# Nanobody substitutions against a DUF2087 protein

The target was a DUF2087 domain-containing protein from Mycoplasmatota.

Target sequence: MKFDISDDDFNAFLETYVLSRTPLKFKEVPAKEKRKYMMLCMIIHHIDPTKIYHEFELNDILKPMVDDYVMIRRYLVDYGFLNREIDGSKYWVDCDLTEYSKFNKA

Starting nanobody, numbered sequentially: QVQLQESGGGLVQPGGSLRLSCTASESISSFYVIGWYRQISGKERELVARILFFGNRTDYSDSVKGRFTITRDNTKNTVYLQMNSLKRGDTAVYYCNAFRIRSGERQDIWGQGTQVTVSS

Co-folded model of the target and the binder:
């Protein structure tokens, strides 16, 4: 994991930024990197790790969760949760999801 | 290196039930997805049911919804497929499949298959 995230950190994030867990929906993309990272750790569990996605399919998953879904899609790649082809035609999960299990919905 | 062992296949009459088991040689909690596919003779292998462990979600194909139930027992490293109200169209070889990413490698692991025959 990129940050040391305590239960208190995560609980504060949930209270401030998460509107709903089922369905997953956020108020906004946090400005501070640690909070943004916690958001990404939650979102990755909603992306099917066995699929290869076109960008539009991935956008359709992200749109209901947050207004700025394009920014989130880019962060998922930049932080190493997803990988993609150089031309951006295909995206796939490229992280060890077991590292992020505490961010999964209960 | 990970092995999946299927059991519970056999011959059954239409309307009958069978329970398939898939036991992994490692903890099933290390896999992101475990499930069942089937290959009906002359067709491509298709998804039947799967568990996505980190969302506690289950996916079913439309053809089996309401009749088949997938469950897990982490203490036995086993995933079960309860098949009720079986139809002749459910005749197939059923395969267990498990997926994860470990050490940067995508691991897509298949069992050897178990035959289910629904006959009258």
């Amino acid at each position: 994991m990129k940050f040391d995230i305590s239960d208190d950190d995560f609980n504060a994030f949930l209270e401030t930024y998460v509107l709903s867990r089922t369905p997953l929906k956020f108020k906004e993309v946090p400005a501070k990197e640690k909070r943004k990272y916690m958001m990404l750790c939650m979102i990755i569990h909603h992306i099917d790790p066995t699929k290869i996605y076109h960008e539009f399919e991935l956008n359709d998953i992200l749109k209901p969760m947050v207004d700025d879904y394009v920014m989130i899609r880019r962060y998922l790649v930049d932080y190493g949760f997803l990988n993609r082809e150089i031309d951006g035609s295909k995206y796939w999960v490229d992280c060890d999801l077991t590292e992020y299990s505490k961010f999964n919905k209960a | 290196q990970v092995q999946l062992q299927e059991s519970g296949g056999g011959l059954v009459q239409p309307g009958g039930s069978l329970r398939l088991s898939c036991t992994a040689s490692e903890s099933i909690s290390s896999f992101y997805v475990i499930g069942w596919y089937r290959q009906i003779s002359g067709k491509e292998r298709e998804l039947v049911a799967r568990i996505l462990f980190f969302g506690n979600r289950t996916d079913y194909s439309d053809s089996v919804k309401g009749r088949f139930t997938i469950t897990r027992d982490n203490t036995k490293n086993t995933v079960y497929l309860q098949m009720n109200s079986l139809k002749r169209g459910d005749t197939a070889v059923y395969y267990c499949n498990a997926f994860r990413i470990r050490s940067g490698e995508r691991q897509d692991i298949w069992g050897q298959g178990t035959q289910v025959t629904v006959s009258s």

All structures and effects on binding here were computational predictions, not measurements.

## Variant 1

Changing phenylalanine 54 to tyrosine and glycine 55 to methionine in CDR2 was predicted to benefit binding. Tyr54 kept the ring's contacts with target His45, Leu97, Thr98 and Ser101 and added a backbone hydrogen bond to Asn104. Gly55 had only grazed Asn104, whereas methionine reached target His46, Ile47 and Asp48. The extra buried surface plausibly helped, and this became the working design.

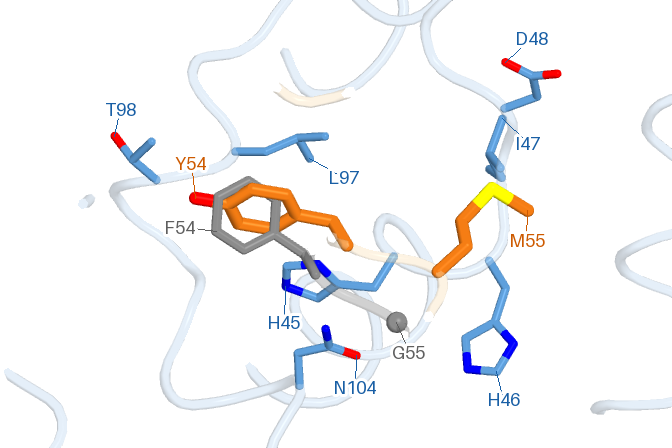
Tyr54 and Met55 near target His45, Asp48 and Leu97, with old side chains gray, new ones orange and target residues blue. Here and below, any dashes link polar atoms that lie close in one sampled model; the discussion ignores those that don't recur across predictions.

## Variant 2

With tyrosine 32 to histidine, arginine 50 to leucine and leucine 52 to isoleucine, the nanobody was predicted to be a much looser partner. No reliable pose emerged. Tyr32, in CDR1, had hydrogen-bonded to the target's Cys95–Leu97 stretch, and Leu52 had rested against Asp48. Arg50 had formed a salt bridge with target Asp48 and a hydrogen bond to Thr50, both impossible for leucine.

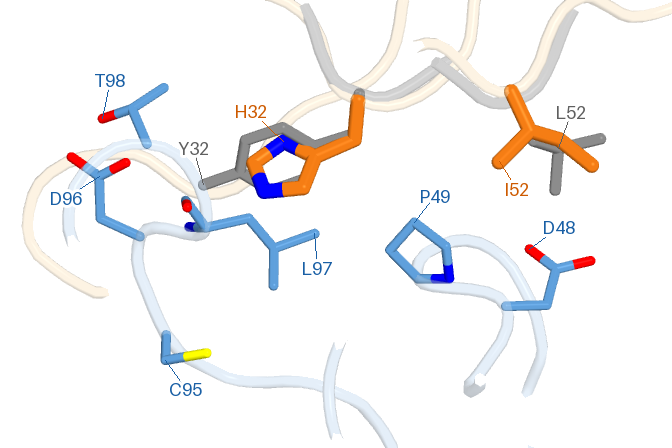
Tyrosine 32 to histidine and leucine 52 to isoleucine, overlaid on the earlier pose near target Asp48, Pro49 and Asp96.

## Variant 3

Combining tyrosine 32 to serine, valine 33 to isoleucine and arginine 50 to glycine sharply reduced predicted affinity and left the pose uncertain. Val33 had sat against target Pro49 and Thr50, where isoleucine might have been crowded. Glycine also removed the positive charge facing target Asp48.

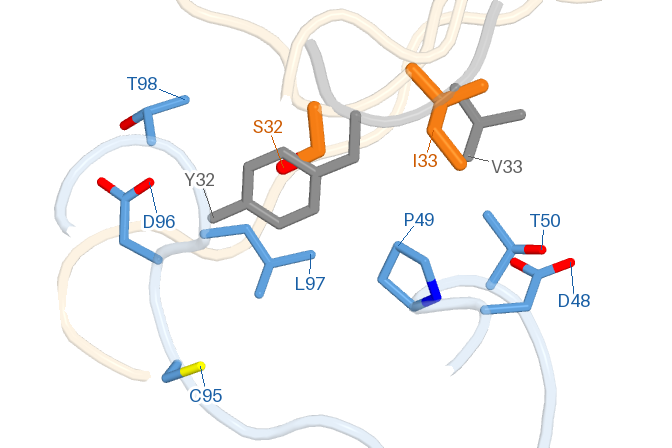
Tyrosine 32 to serine and valine 33 to isoleucine near target Pro49, Thr50 and Asp96.

## Variant 4

The variant with methionine 55 to serine, asparagine 56 to tyrosine and arginine 57 to lysine was expected to bind far less avidly than the working design. It could not be placed reliably. Asn56 and Arg57 had been marginal to the interface, so the most visible sacrifice was methionine's reach across target His46 to Asp48.

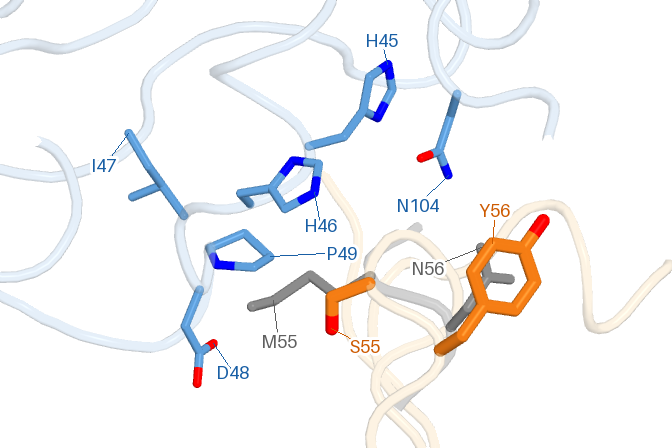
Methionine 55 to serine and asparagine 56 to tyrosine near target His46, Ile47 and Asp48.

## Variant 5

Serine 30 to threonine with arginine 50 to methionine greatly worsened predicted binding, leaving no dependable pose. Ser30 had only brushed target Thr98. Methionine approaches arginine's length but cannot pair with target Asp48, making the lost charge the likelier cause.

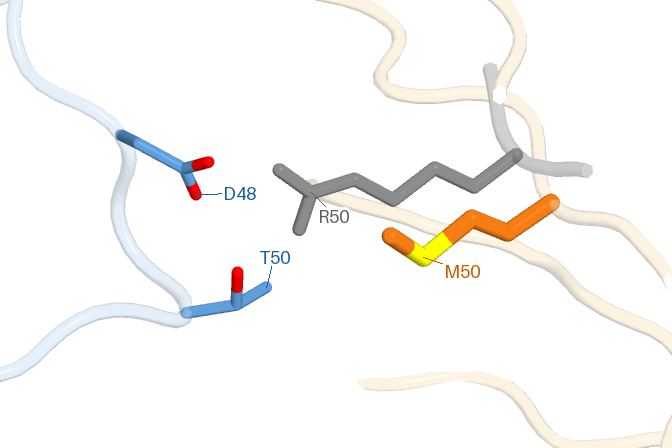
Arginine 50 to methionine beside target Asp48 and Thr50.

## Variant 6

Tyrosine 54 to leucine with isoleucine 101 to lysine was computed to be highly detrimental. The complex was too uncertain to interpret. Leucine removed the broad ring lying against target His45 and Leu97, while lysine put a charge where CDR3's Ile101 had covered target Val93 to Cys95. Either could have spoiled the fit.

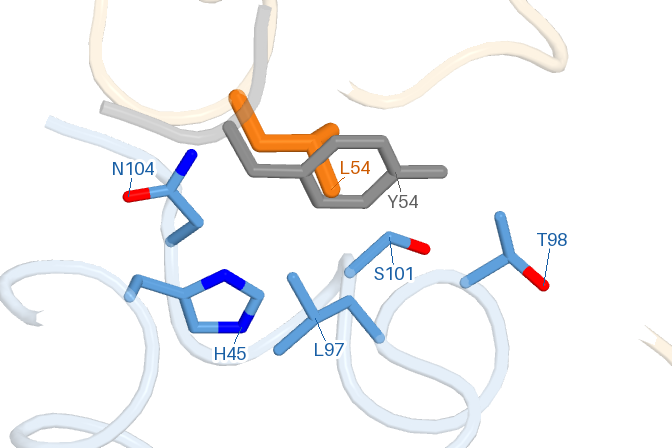
Tyrosine 54 to leucine near target His45, Leu97 and Thr98.

## Variant 7

Introducing arginine 50 to histidine and methionine 55 to tyrosine made a far looser predicted partner, without a credible pose. Histidine, short and mostly uncharged, was probably a poor match for target Asp48. Tyrosine also imposed a rigid ring where flexible methionine had lain along target His46 and Ile47.

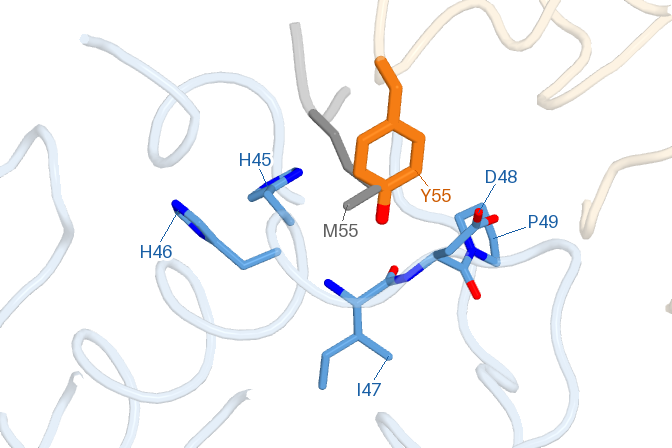
Methionine 55 to tyrosine near target His46, Ile47 and Asp48.

## Variant 8

Leucine 52 to asparagine with phenylalanine 53 to tyrosine cut predicted affinity severely, and the docking was unresolved. Leu52 had leaned on target Asp48, while Phe53 hardly reached Asn104. These modest contacts did not explain so large an effect.

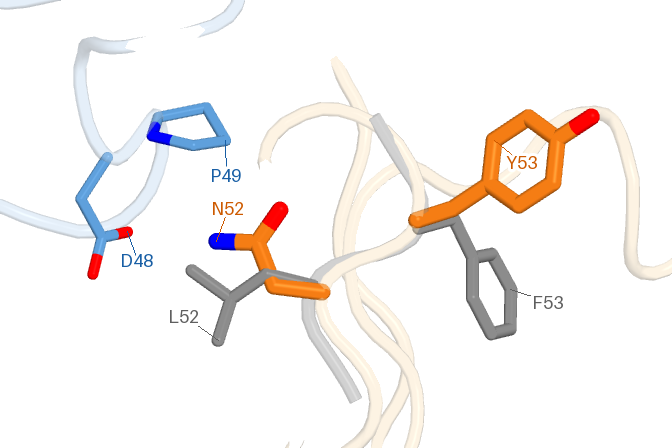
Leucine 52 to asparagine and phenylalanine 53 to tyrosine near target Asp48 and Pro49.

## Variant 9

With tyrosine 54 to asparagine and arginine 106 to leucine, the nanobody was expected to bind much less avidly. Its placement was again unreliable. Asparagine lacked the ring that had spanned target His45 and Leu97, and leucine's side chain could not reproduce Arg106's hydrogen bond to the backbone of target Val93.

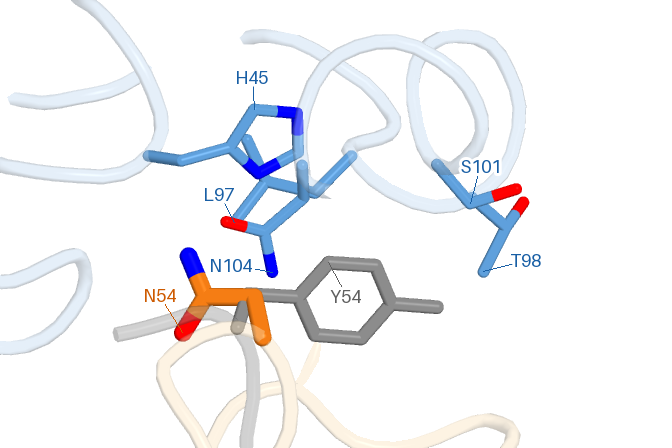
Tyrosine 54 to asparagine, overlaid on the earlier pose near target His45, Leu97 and Asn104.

## Variant 10

Tyrosine 32 to aspartate with glutamine 107 to leucine greatly improved predicted binding. Yet Asp32 gave up tyrosine's contacts with target Pro49, Cys95 and Asp96 and only skimmed Leu97, while residue 107 had no consistent contact before or after.

Elsewhere, binder Arg102 met target Thr98, and binder Asp59 no longer sat near the like-charged target Asp48, though Leu52 and Ile101 each lost some packing. A small resettling of the nanobody may have helped, but the contacts did not clearly explain the gain. This became the working design.

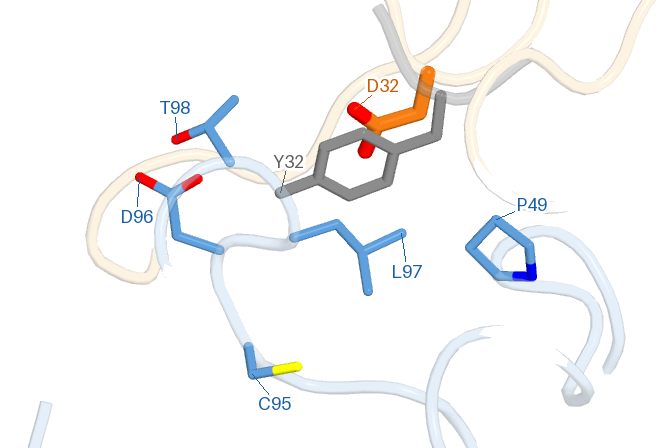
Tyrosine 32 to aspartate near target Pro49, Asp96 and Leu97.

## Variant 11

Aspartate 32 to phenylalanine with serine 103 to proline was predicted to be very harmful and gave no trustworthy pose. The original residues had only light contact with target Leu97 and Asp96, respectively. Proline may have distorted CDR3, although the ring at 32 could also have contributed.

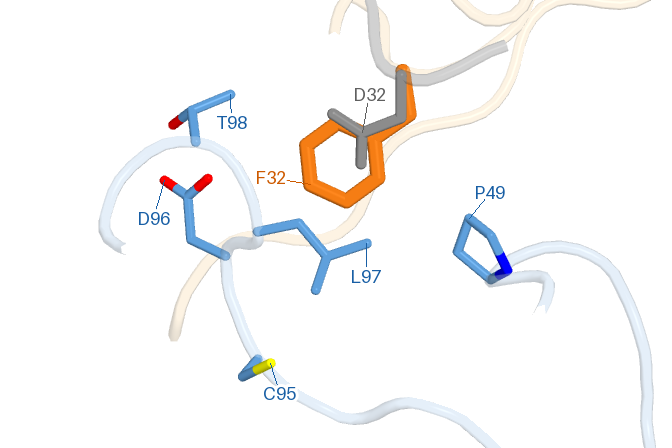
Aspartate 32 to phenylalanine near target Pro49, Asp96 and Leu97.

## Variant 12

Given aspartate 32 to serine and phenylalanine 99 to tyrosine, the nanobody was modelled as a much looser partner, with an uncertain orientation. Phe99 had pressed against target Pro49 and Thr50, perhaps leaving no room for a hydroxyl. The simultaneous loss of Asp32's charge prevented a firm attribution.

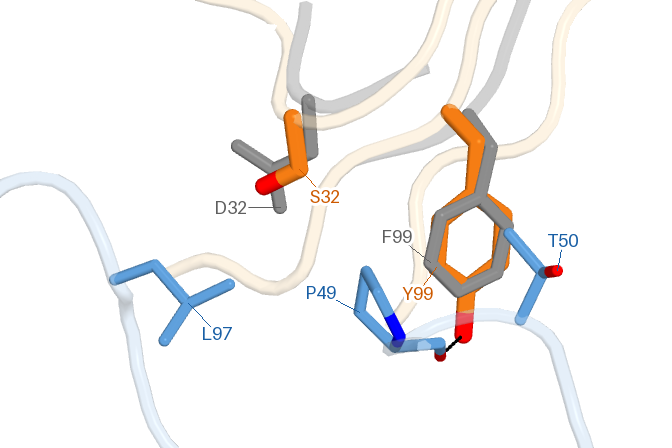
Phenylalanine 99 to tyrosine and aspartate 32 to serine near target Pro49, Thr50 and Leu97.

## Variant 13

Together, methionine 55 to isoleucine, arginine 57 to lysine and aspartate 108 to asparagine enhanced predicted affinity. Ile55 settled against target His45 instead of His46 to Asp48. Binder Tyr54 gained target Pro49 while losing Thr98 and the hydrogen bond to Asn104. Lys57 dropped arginine's faint contact with target Asp48, and residue 108 still made no lasting contact. Repacking around His45 and Pro49 was a plausible explanation, and all three substitutions entered the working design.

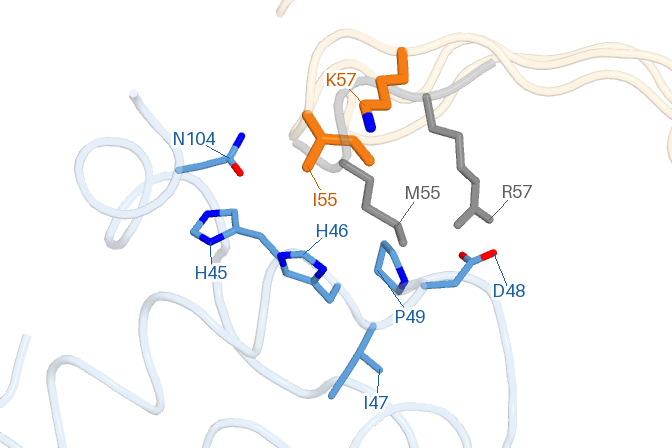
Methionine 55 to isoleucine and arginine 57 to lysine near target His45, Asp48 and Pro49.

## Variant 14

The variant with isoleucine 55 to valine, isoleucine 101 to leucine and serine 103 to tyrosine was expected to bind far less avidly. No convincing pose was found. Valine shortened the side chain against target His45, leucine moved the branch point facing Val93 and Cys95, and tyrosine added bulk near Asp96. These effects could not be separated.

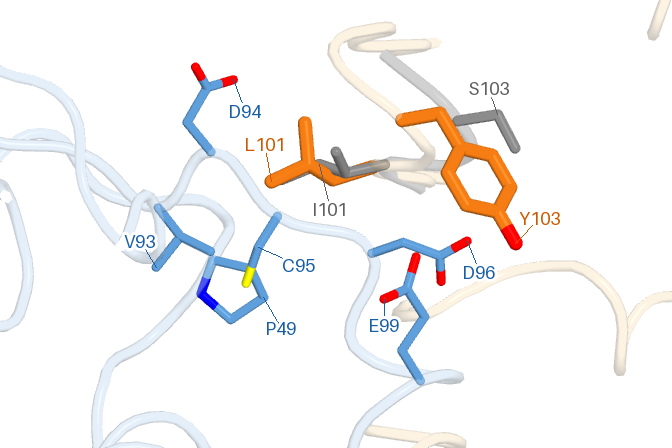
Isoleucine 101 to leucine and serine 103 to tyrosine, overlaid on the earlier pose near target Val93, Cys95 and Asp96.

## Variant 15

Arginine 50 to lysine, isoleucine 55 to asparagine and serine 103 to tyrosine markedly worsened predicted binding. Lys50 preserved the bonds to target Asp48 and Thr50 but lay near target Lys51, and binder Asp59 again approached Asp48. Asn55 traded packing against target His45 for a hydrogen bond to its backbone, Tyr103 merely grazed Asp96 and Glu99, and Tyr54 lost Pro49. Repulsion and poorer packing may have outweighed the retained salt bridge.

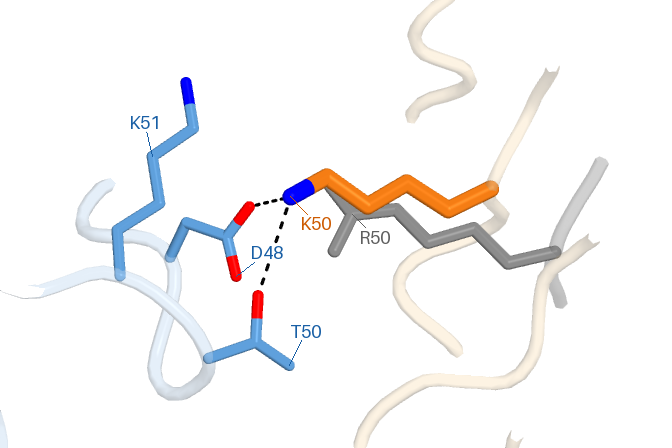
Arginine 50 to lysine beside target Asp48, Thr50 and Lys51.

## Variant 16

Isoleucine 55 to glycine with glutamate 105 to lysine was computed to be strongly detrimental. Gly55 lost touch with target His45, and binder Tyr54 exchanged target Pro49 for Ser101. Residue 105 had no persistent contact in either form, so the missing isoleucine was the likelier cause, though the charge reversal could have mattered.

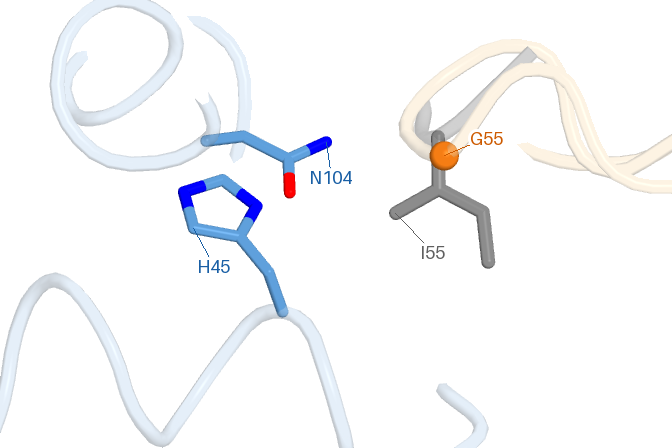
Isoleucine 55 to glycine near target His45 and Asn104.

## The final design and the target's preferences

The best design was variant 13, with a confidently modelled interface and far better predicted binding than the start. It carried the substitutions Asp32, Tyr54, Ile55, Lys57, Leu107 and Asn108.

Final sequence: QVQLQESGGGLVQPGGSLRLSCTASESISSFDVIGWYRQISGKERELVARILFYINKTDYSDSVKGRFTITRDNTKNTVYLQMNSLKRGDTAVYYCNAFRIRSGERLNIWGQGTQVTVSS

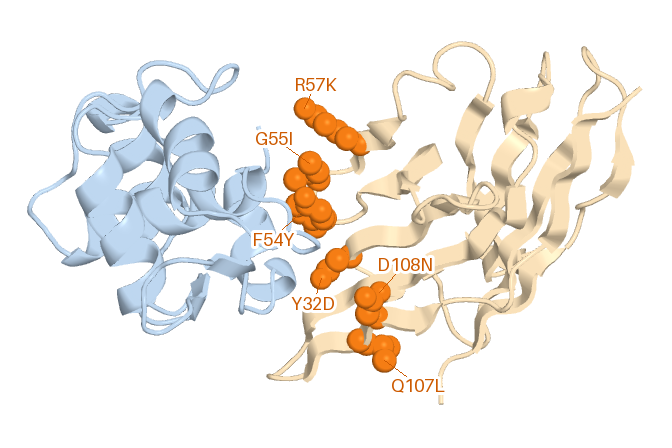
The final complex, with the target pale blue, the nanobody pale orange and side chains differing from the start as orange spheres.

Every variant combined substitutions, so individual preferences remained inferences. In CDR2, the predictions favored arginine at 50 to engage target Asp48 and Thr50, an aromatic ring at 54 against His45, Pro49 and Leu97, and a sizeable aliphatic side chain at 55, preferably isoleucine against His45.

They also favored keeping the binder's hydrophobic contacts: Val33 against target Thr50, Phe99 against Pro49 and Thr50, and Ile101 against Val93 and Cys95. In CDR3, Arg102 formed a salt bridge with target Asp96, and Arg106 hydrogen-bonded to the Val93 backbone. Aspartate at 32, introduced with Leu107, was preferred despite making little contact.

The predictions argued against replacing Arg50, even with lysine, removing the ring at 54, trading Ile55 for a smaller or polar residue, or putting proline or tyrosine at 103.